User: How can a small protein grip a surface that mixes backbone hydrogen-bonding groups, greasy side chains and charges, when water competes for every polar group? My target is a fibronectin/fibrinogen-binding protein from Bacillota, possibly one domain of it, and my design is an 89-residue minibinder.

Target: MQNEELTFKMARKEELWFHAKDIPGSHVVISGNLDPSDEVKTDAAELAAYFSQGRLSNLVQVDMIEVKKLNKPTGGKPGFVTYTGQKTLRVTPDPEKIASMKKS

Starting binder: SNYAIVVGPEPNSDGTVTVDFNVILKNGEKIDLRATVSKKKLGMSEKEIIEFFVEKGRLIRKMANNGQYEKIKKLTSEDLTNLSESDIQ

Co-folded model of the target and the binder:
């Protein structure tokens, strides 16, 4: 699936994007809140870590950056984006917290 | 404010894709929505599927901003597939 296309089409330029650093994973975007609290940023980062190849690690690095700062290289691999100027959060995926986020 | 954490896409073995919308209402209530798109049922290209999810995400946030929380809670994947501007007050 073309993850970067969903990111570039679904997100506004100023919205925050999260992705596990240097490993495959889902894209995570906070939509509709341009100045999220540290708690909300941590929740998004934990989702990115959980839905990545680092799910079982004790500590996952997750990059956070505004969508407008993402680049899709011409002719690059599907799902591949580049960026500079990101902040990196370090989170431990918590399956119980993730399960509570997904229940209504 | 009302917001959503959007997660995906997740490919499925049957050729569909799934996107999760974790909607957080300003009253603190959380609504978990899932849209799964069947290319066959909708006759959509990959590009059209992406634009489809973008449109539905926008509509969900508009519903939340209008206070239509009960309508959001009732949305199934099929309801999301058919959601349009006319469904919003």
């Amino acid at each position: 699936m073309q993850n970067e296309e969903l990111t570039f089409k679904m997100a506004r330029k100023e919205e925050l994007w999260f992705h596990a650093k240097d490993i495959p994973g889902s894209h995570v975007v906070i939509s509709g809140n341009l100045d999220p609290s540290d708690e909300v940023k941590t929740d998004a980062a934990e989702l990115a870590a959980y839905f990545s190849q680092g799910r079982l690690s004790n500590l996952v690095q997750v990059d956070m950056i505004e969508v407008k700062k993402l680049n899709k290289p011409t002719g690059g691999k599907p799902g591949f984006v580049t960026y500079t100027g990101q902040k990196t959060l370090r989170v431990t995926p918590d399956p119980e917290k993730i399960a509570s986020m997904k229940k209504s | 404010s009302n917001y959503a954490i959007v997660v995906g896409p997740e490919p499925n073995s049957d050729g569909t894709v799934t996107v999760d919308f974790n909607v957080i209402l300003k009253n603190g209530e959380k609504i978990d929505l899932r849209a799964t798109v069947s290319k066959k049922k909708l006759g959509m290209s990959e590009k059209e599927i992406i634009e489809f999810f973008v449109e539905k995400g926008r509509l969900i946030r508009k519903m939340a901003n209008n206070g239509q929380y009960e309508k959001i809670k009732k949305l199934t994947s099929e309801d999301l597939t058919n959601l349009s501007e006319s469904d919003i007050q």

Advisor: It has to cover nonpolar surface while finding partners for the polar groups it buries. All structures and outcomes here are computed predictions, not laboratory measurements. Each round compares a variant with the reference, the best design so far.

User: What does the binder swap R61V do?

Advisor: R61, in the binder's first helix, rests against target G32. The predicted effect is positive, and V61 enters the reference. Valine keeps that contact, while binder E46 gains a hydrogen bond to target H27 and binder V54 meets target E15. A compact, uncharged group may sit more easily against glycine.

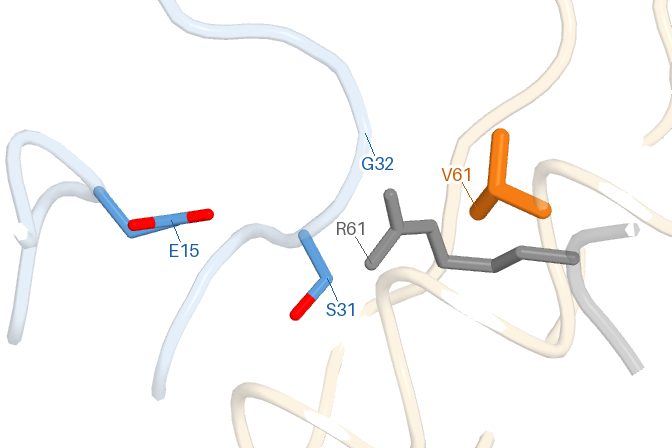
R61V near target E15, S31 and G32, with the old side chain gray, the new one orange and target residues blue. The close-ups each come from a single predicted structure, whose polar contacts are dashed; only those that persist from model to model count as bonds in the text.

User: And V7F with D20Y?

Advisor: V7, on the binder's first strand, touches target V28; D20, on its third, grazes target K102. Predicted binding is about unchanged, so neither is kept. F7 reaches target V28, L47 and F51, and Y20 lies against K102, but losses elsewhere, including binder I5's contact with L47, may offset this.

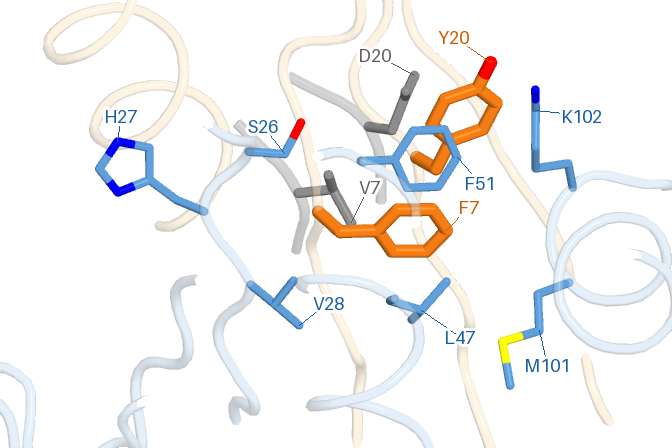
V7F and D20Y with target V28, L47, F51 and K102.

User: What about A4Q?

Advisor: A4, in the first strand, makes a backbone-to-backbone hydrogen bond with target S31. The variant is expected to be a far weaker binder, and alanine stays. Glutamine preserves the bond and presses against S31, so perhaps a long polar side chain is awkward beside the paired strands.

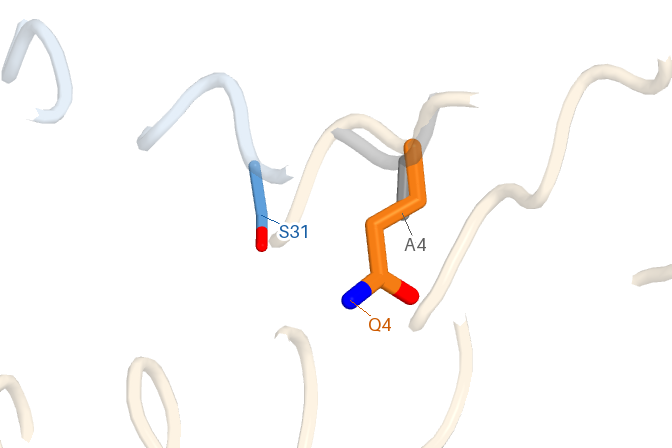
A4Q beside target S31.

User: How do N2K, A4D and V54F fare together?

Advisor: Loop residue N2 skims target G32, A4 bonds to target S31, and helical V54 touches target E15 and V29. The predicted effect is strongly negative, and all are dropped. No reliable bound arrangement emerges, so charge at position 4 and bulk at 54 are only suspects.

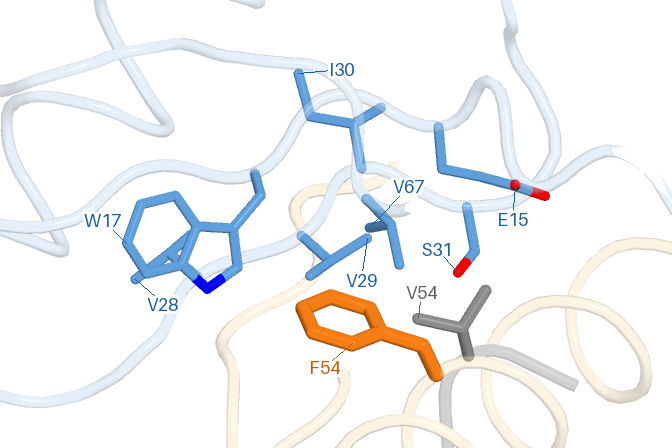
V54F laid onto the earlier pose, near target E15, W17, V29 and S31.

User: And N2L plus D20A?

Advisor: N2 and D20 only brush target G32 and K102, respectively. A much weaker binder is expected, so the reference stands. L2 grazes target G32 and N33, and A20 has no lasting partner. These small changes don't explain the loss.

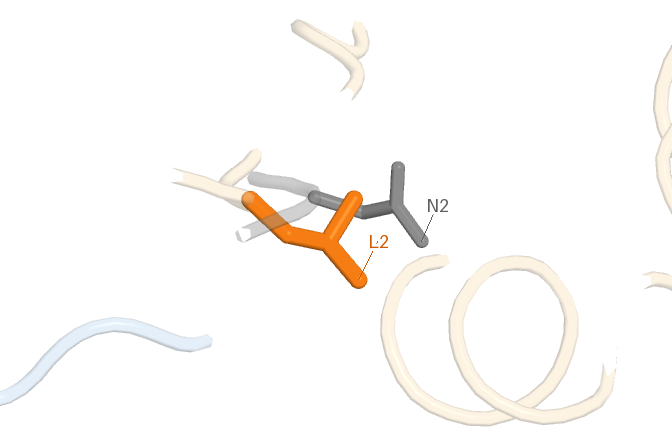
N2L, with no target residue close enough to draw.

User: What happens with Y3Q and N22R?

Advisor: Y3, on the first strand, leans on target V40; N22, on the third, lightly meets target L47 and K102. This pair is expected to make a stronger binder, and both join the reference. The pose shifts: Q3 touches target I30 and V40 and hydrogen-bonds to N33. R22 lies along target M101 and hydrogen-bonds to S100 and the K97 backbone. Binder I5 also gains target D43 and A44. Arginine's reach plausibly helps, though neither swap is tested alone.

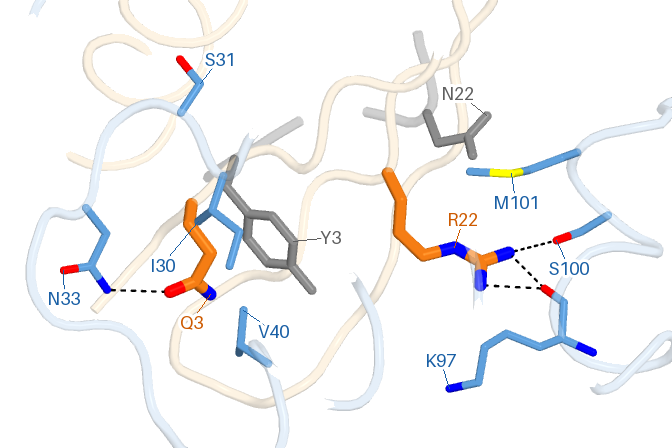
Y3Q and N22R with target I30, N33, V40, K97, S100 and M101.

User: What does V6E do?

Advisor: V6 pairs its backbone with that of target V29. The predicted effect is sharply negative, so valine remains. E6 keeps the pairing and hydrogen-bonds to target S31, but the binder's helix loses hydrogen bonds to target S31 and R12. Partly burying a carboxylate may cost more than its new bond repays.

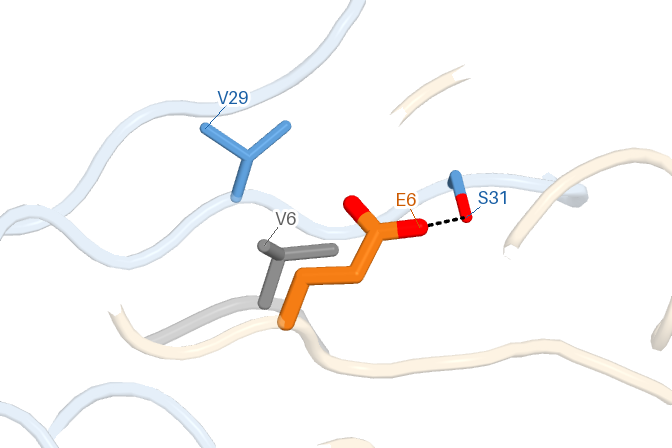
V6E beside target V29 and S31.

User: And G8A, E10V and V61R?

Advisor: G8, in a loop, pairs with target H27's backbone. E10, on the second strand, hydrogen-bonds to target S26 and touches F51, while V61 covers target G32. This variant is expected to be a far weaker binder and is set aside. Its placement is uncertain. Losing glycine's flexibility, removing a hydrogen-bonding side chain and undoing R61V could each contribute.

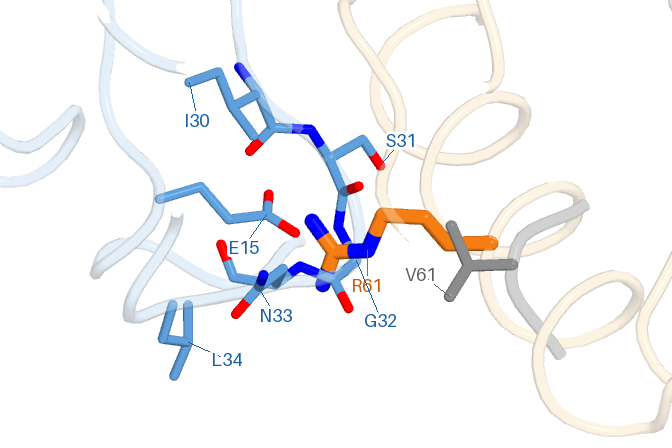
V61R laid onto the earlier pose, near target S31, G32 and N33.

User: What about Q3R, A4G and R34P?

Advisor: Q3 contacts target I30, N33 and V40, and A4 pairs with target S31. R34, on the fourth strand, hydrogen-bonds to target M101's backbone. The predicted effect is large and negative; none carries forward. The new contacts can't be trusted, but glycine and proline both tend to destabilize strands, which may matter here.

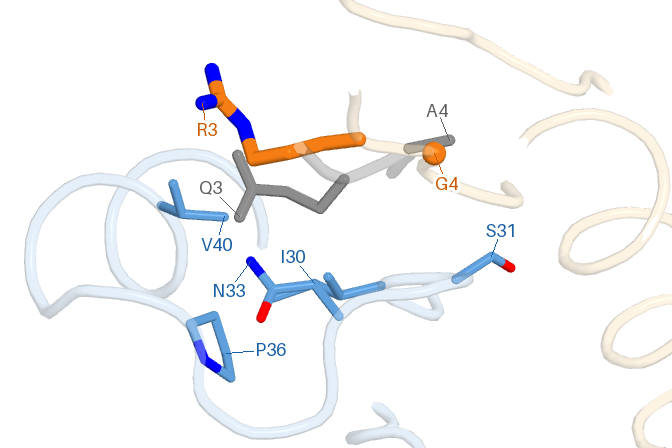
Q3R and A4G with target I30, S31, N33 and V40.

User: How about E10D, K47E and V54R?

Advisor: E10 contacts target S26 and F51. In the helix, K47 has no regular partner, while V54 touches target V29 and makes a backbone hydrogen bond with S31. A stronger binder is expected, and this becomes the reference. D10 keeps the S26 hydrogen bond, R54 still meets V29, and E47 forms a salt bridge with target K72. Binder E51 also pairs with target R12. Better charge matching is a plausible reason, although the credit can't be divided.

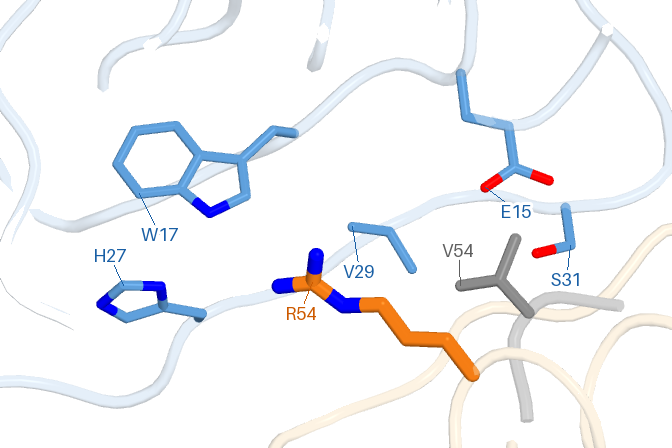
V54R with target E15, W17, H27, V29 and S31.

User: And Q3Y, A4Q and R58K?

Advisor: Q3 contacts target N33 and V40, and A4 bonds to target S31. Helical R58 forms a salt bridge with target E15 while lying against the target's like-charged R12. The predicted effect is heavily negative, leaving the reference intact. In a shifted pose, Y3 spreads over target I30, G32, N33 and V40, Q4 presses on S31, and K58 has no stable contact. A4Q is a likely contributor, given its result alone.

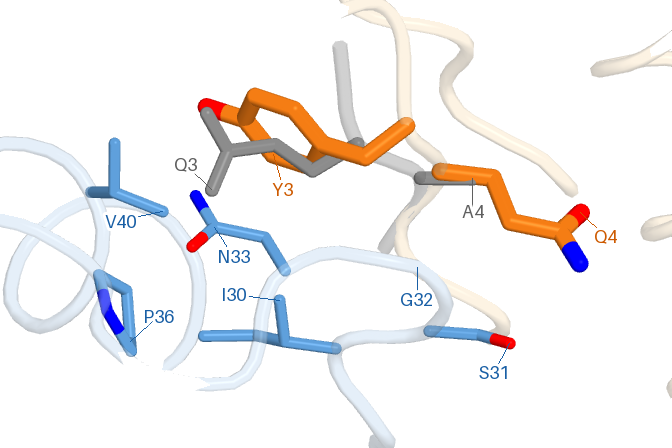
Q3Y and A4Q with target I30, S31, G32, N33 and V40.

User: What does Q3V do?

Advisor: Q3 hydrogen-bonds to target N33 and touches V40. The predicted effect is neutral, so glutamine stays. Valine rests against target I30, N33 and V40, and binder S1 picks up a hydrogen bond to N33. Glutamine's bond therefore seems replaceable.

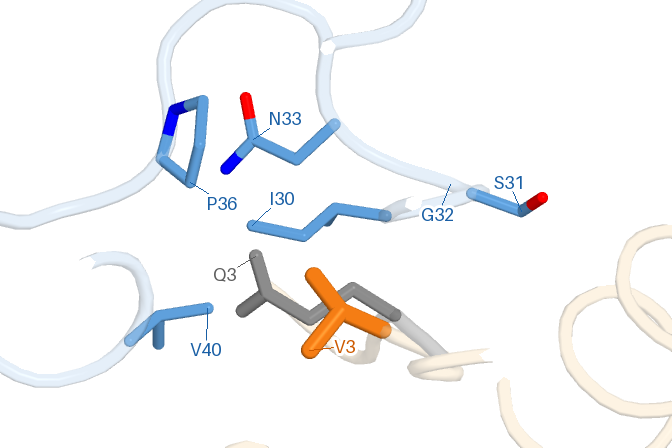
Q3V near target I30, N33 and V40.

User: And R22A, R34H and K62T?

Advisor: R22 forms a salt bridge with target D43, lies on L47 and M101, and bonds to the K97 backbone. R34 bonds to target M101's backbone, while helical K62 has no consistent partner. The variant is expected to be a weaker binder and isn't kept. A22 merely brushes L47 and M101, and neither H34 nor T62 holds a contact. Losing the arginines' reach probably accounts for this.

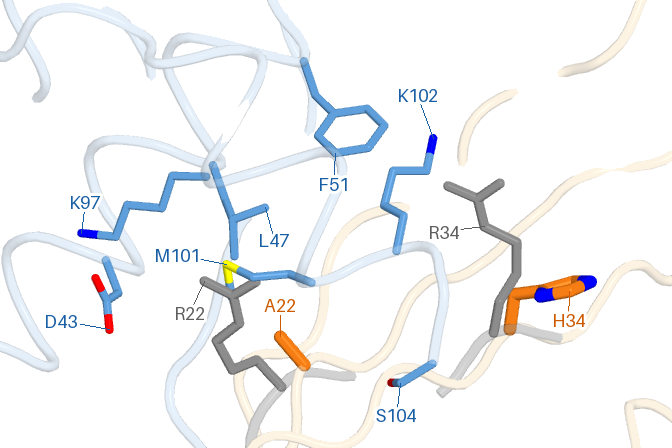
R22A and R34H with target D43, L47, K97 and M101.

User: What about E55S?

Advisor: E55, in the helix, just reaches target R12. Predicted binding hardly moves, and the reference holds. Serine makes no persistent contact, suggesting this position contributes little.

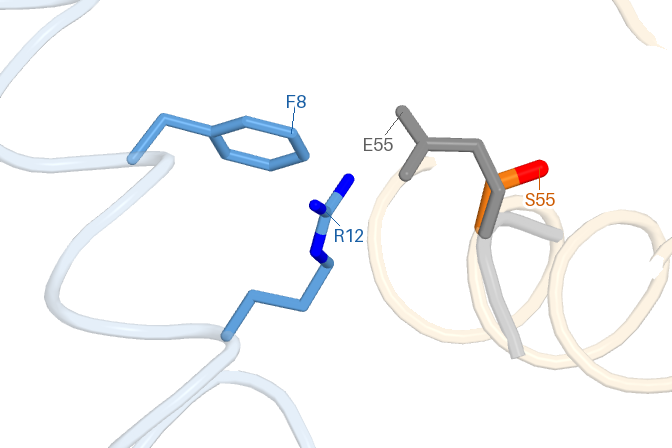
E55S near target F8 and R12.

User: And I5L with E55D?

Advisor: I5, in the first strand, sits against target D43, A44 and L47; E55 grazes target R12. The variant is expected to be neither stronger nor weaker, so it isn't adopted. Leucine adds target I30 and D55 forms a salt bridge with R12, but binder R22 loses its bridge to D43. Gains and losses may cancel.

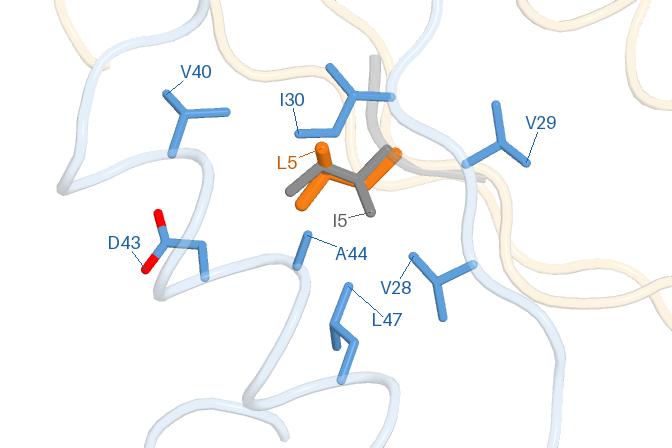
I5L with target I30, D43, A44 and L47.

User: How do A4V and V61L fare?

Advisor: A4 pairs with target S31, and V61 rests on target G32. The predicted effect is about neutral, and neither is retained. V4 preserves the backbone bond, L61 only skims target S31, G32 and L34, and binder Q3 loses target N33. At least in this pairing, position 4 seems to accept a compact nonpolar alternative.

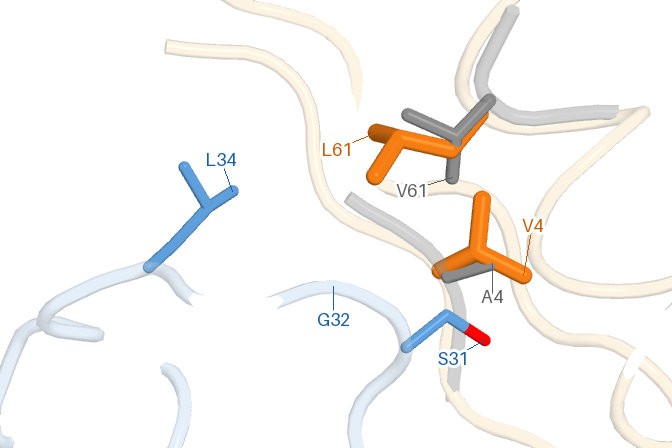
A4V and V61L with target S31, G32 and L34.

User: Which design ranks highest overall?

Advisor: The one carrying Y3Q, E10D, N22R, K47E, V54R and R61V. It is expected to be a far stronger binder than the start, and its interface is modelled with confidence.

Its sequence: SNQAIVVGPDPNSDGTVTVDFRVILKNGEKIDLRATVSKKKLGMSEEEIIEFFREKGRLIVKMANNGQYEKIKKLTSEDLTNLSESDIQ

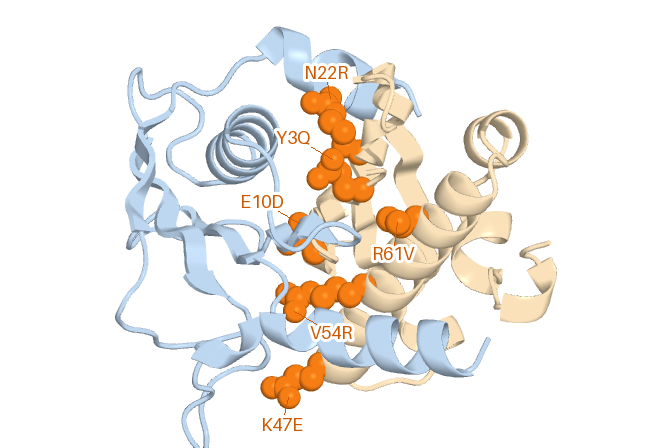
The final complex, with the target pale blue, the binder pale orange and side chains that differ from the start as orange spheres.

User: So what does this target want from a binder?

Advisor: The predictions favor backbone pairing from binder positions 4, 6 and 8 to target S31, V29 and H27, with a small nonpolar residue at 4 and valine over glutamate at 6. Hydrophobic side chains at 5 and 7 cover the patch around target L47. Position 3 accepts glutamine or valine, and valine suits 61 better than arginine.

Around that core, they favor arginines at 22 and 34 reaching toward target M101, a hydrogen-bond acceptor at 10 for target S26, and acidic residues at 47 and 51 facing target K72 and R12, though this rests on grouped swaps and modelled contacts. They argue most clearly against glutamine at 4 and glutamate at 6, and more tentatively against glycine or proline within the strands. Extra contacts alone don't ensure stronger predicted binding.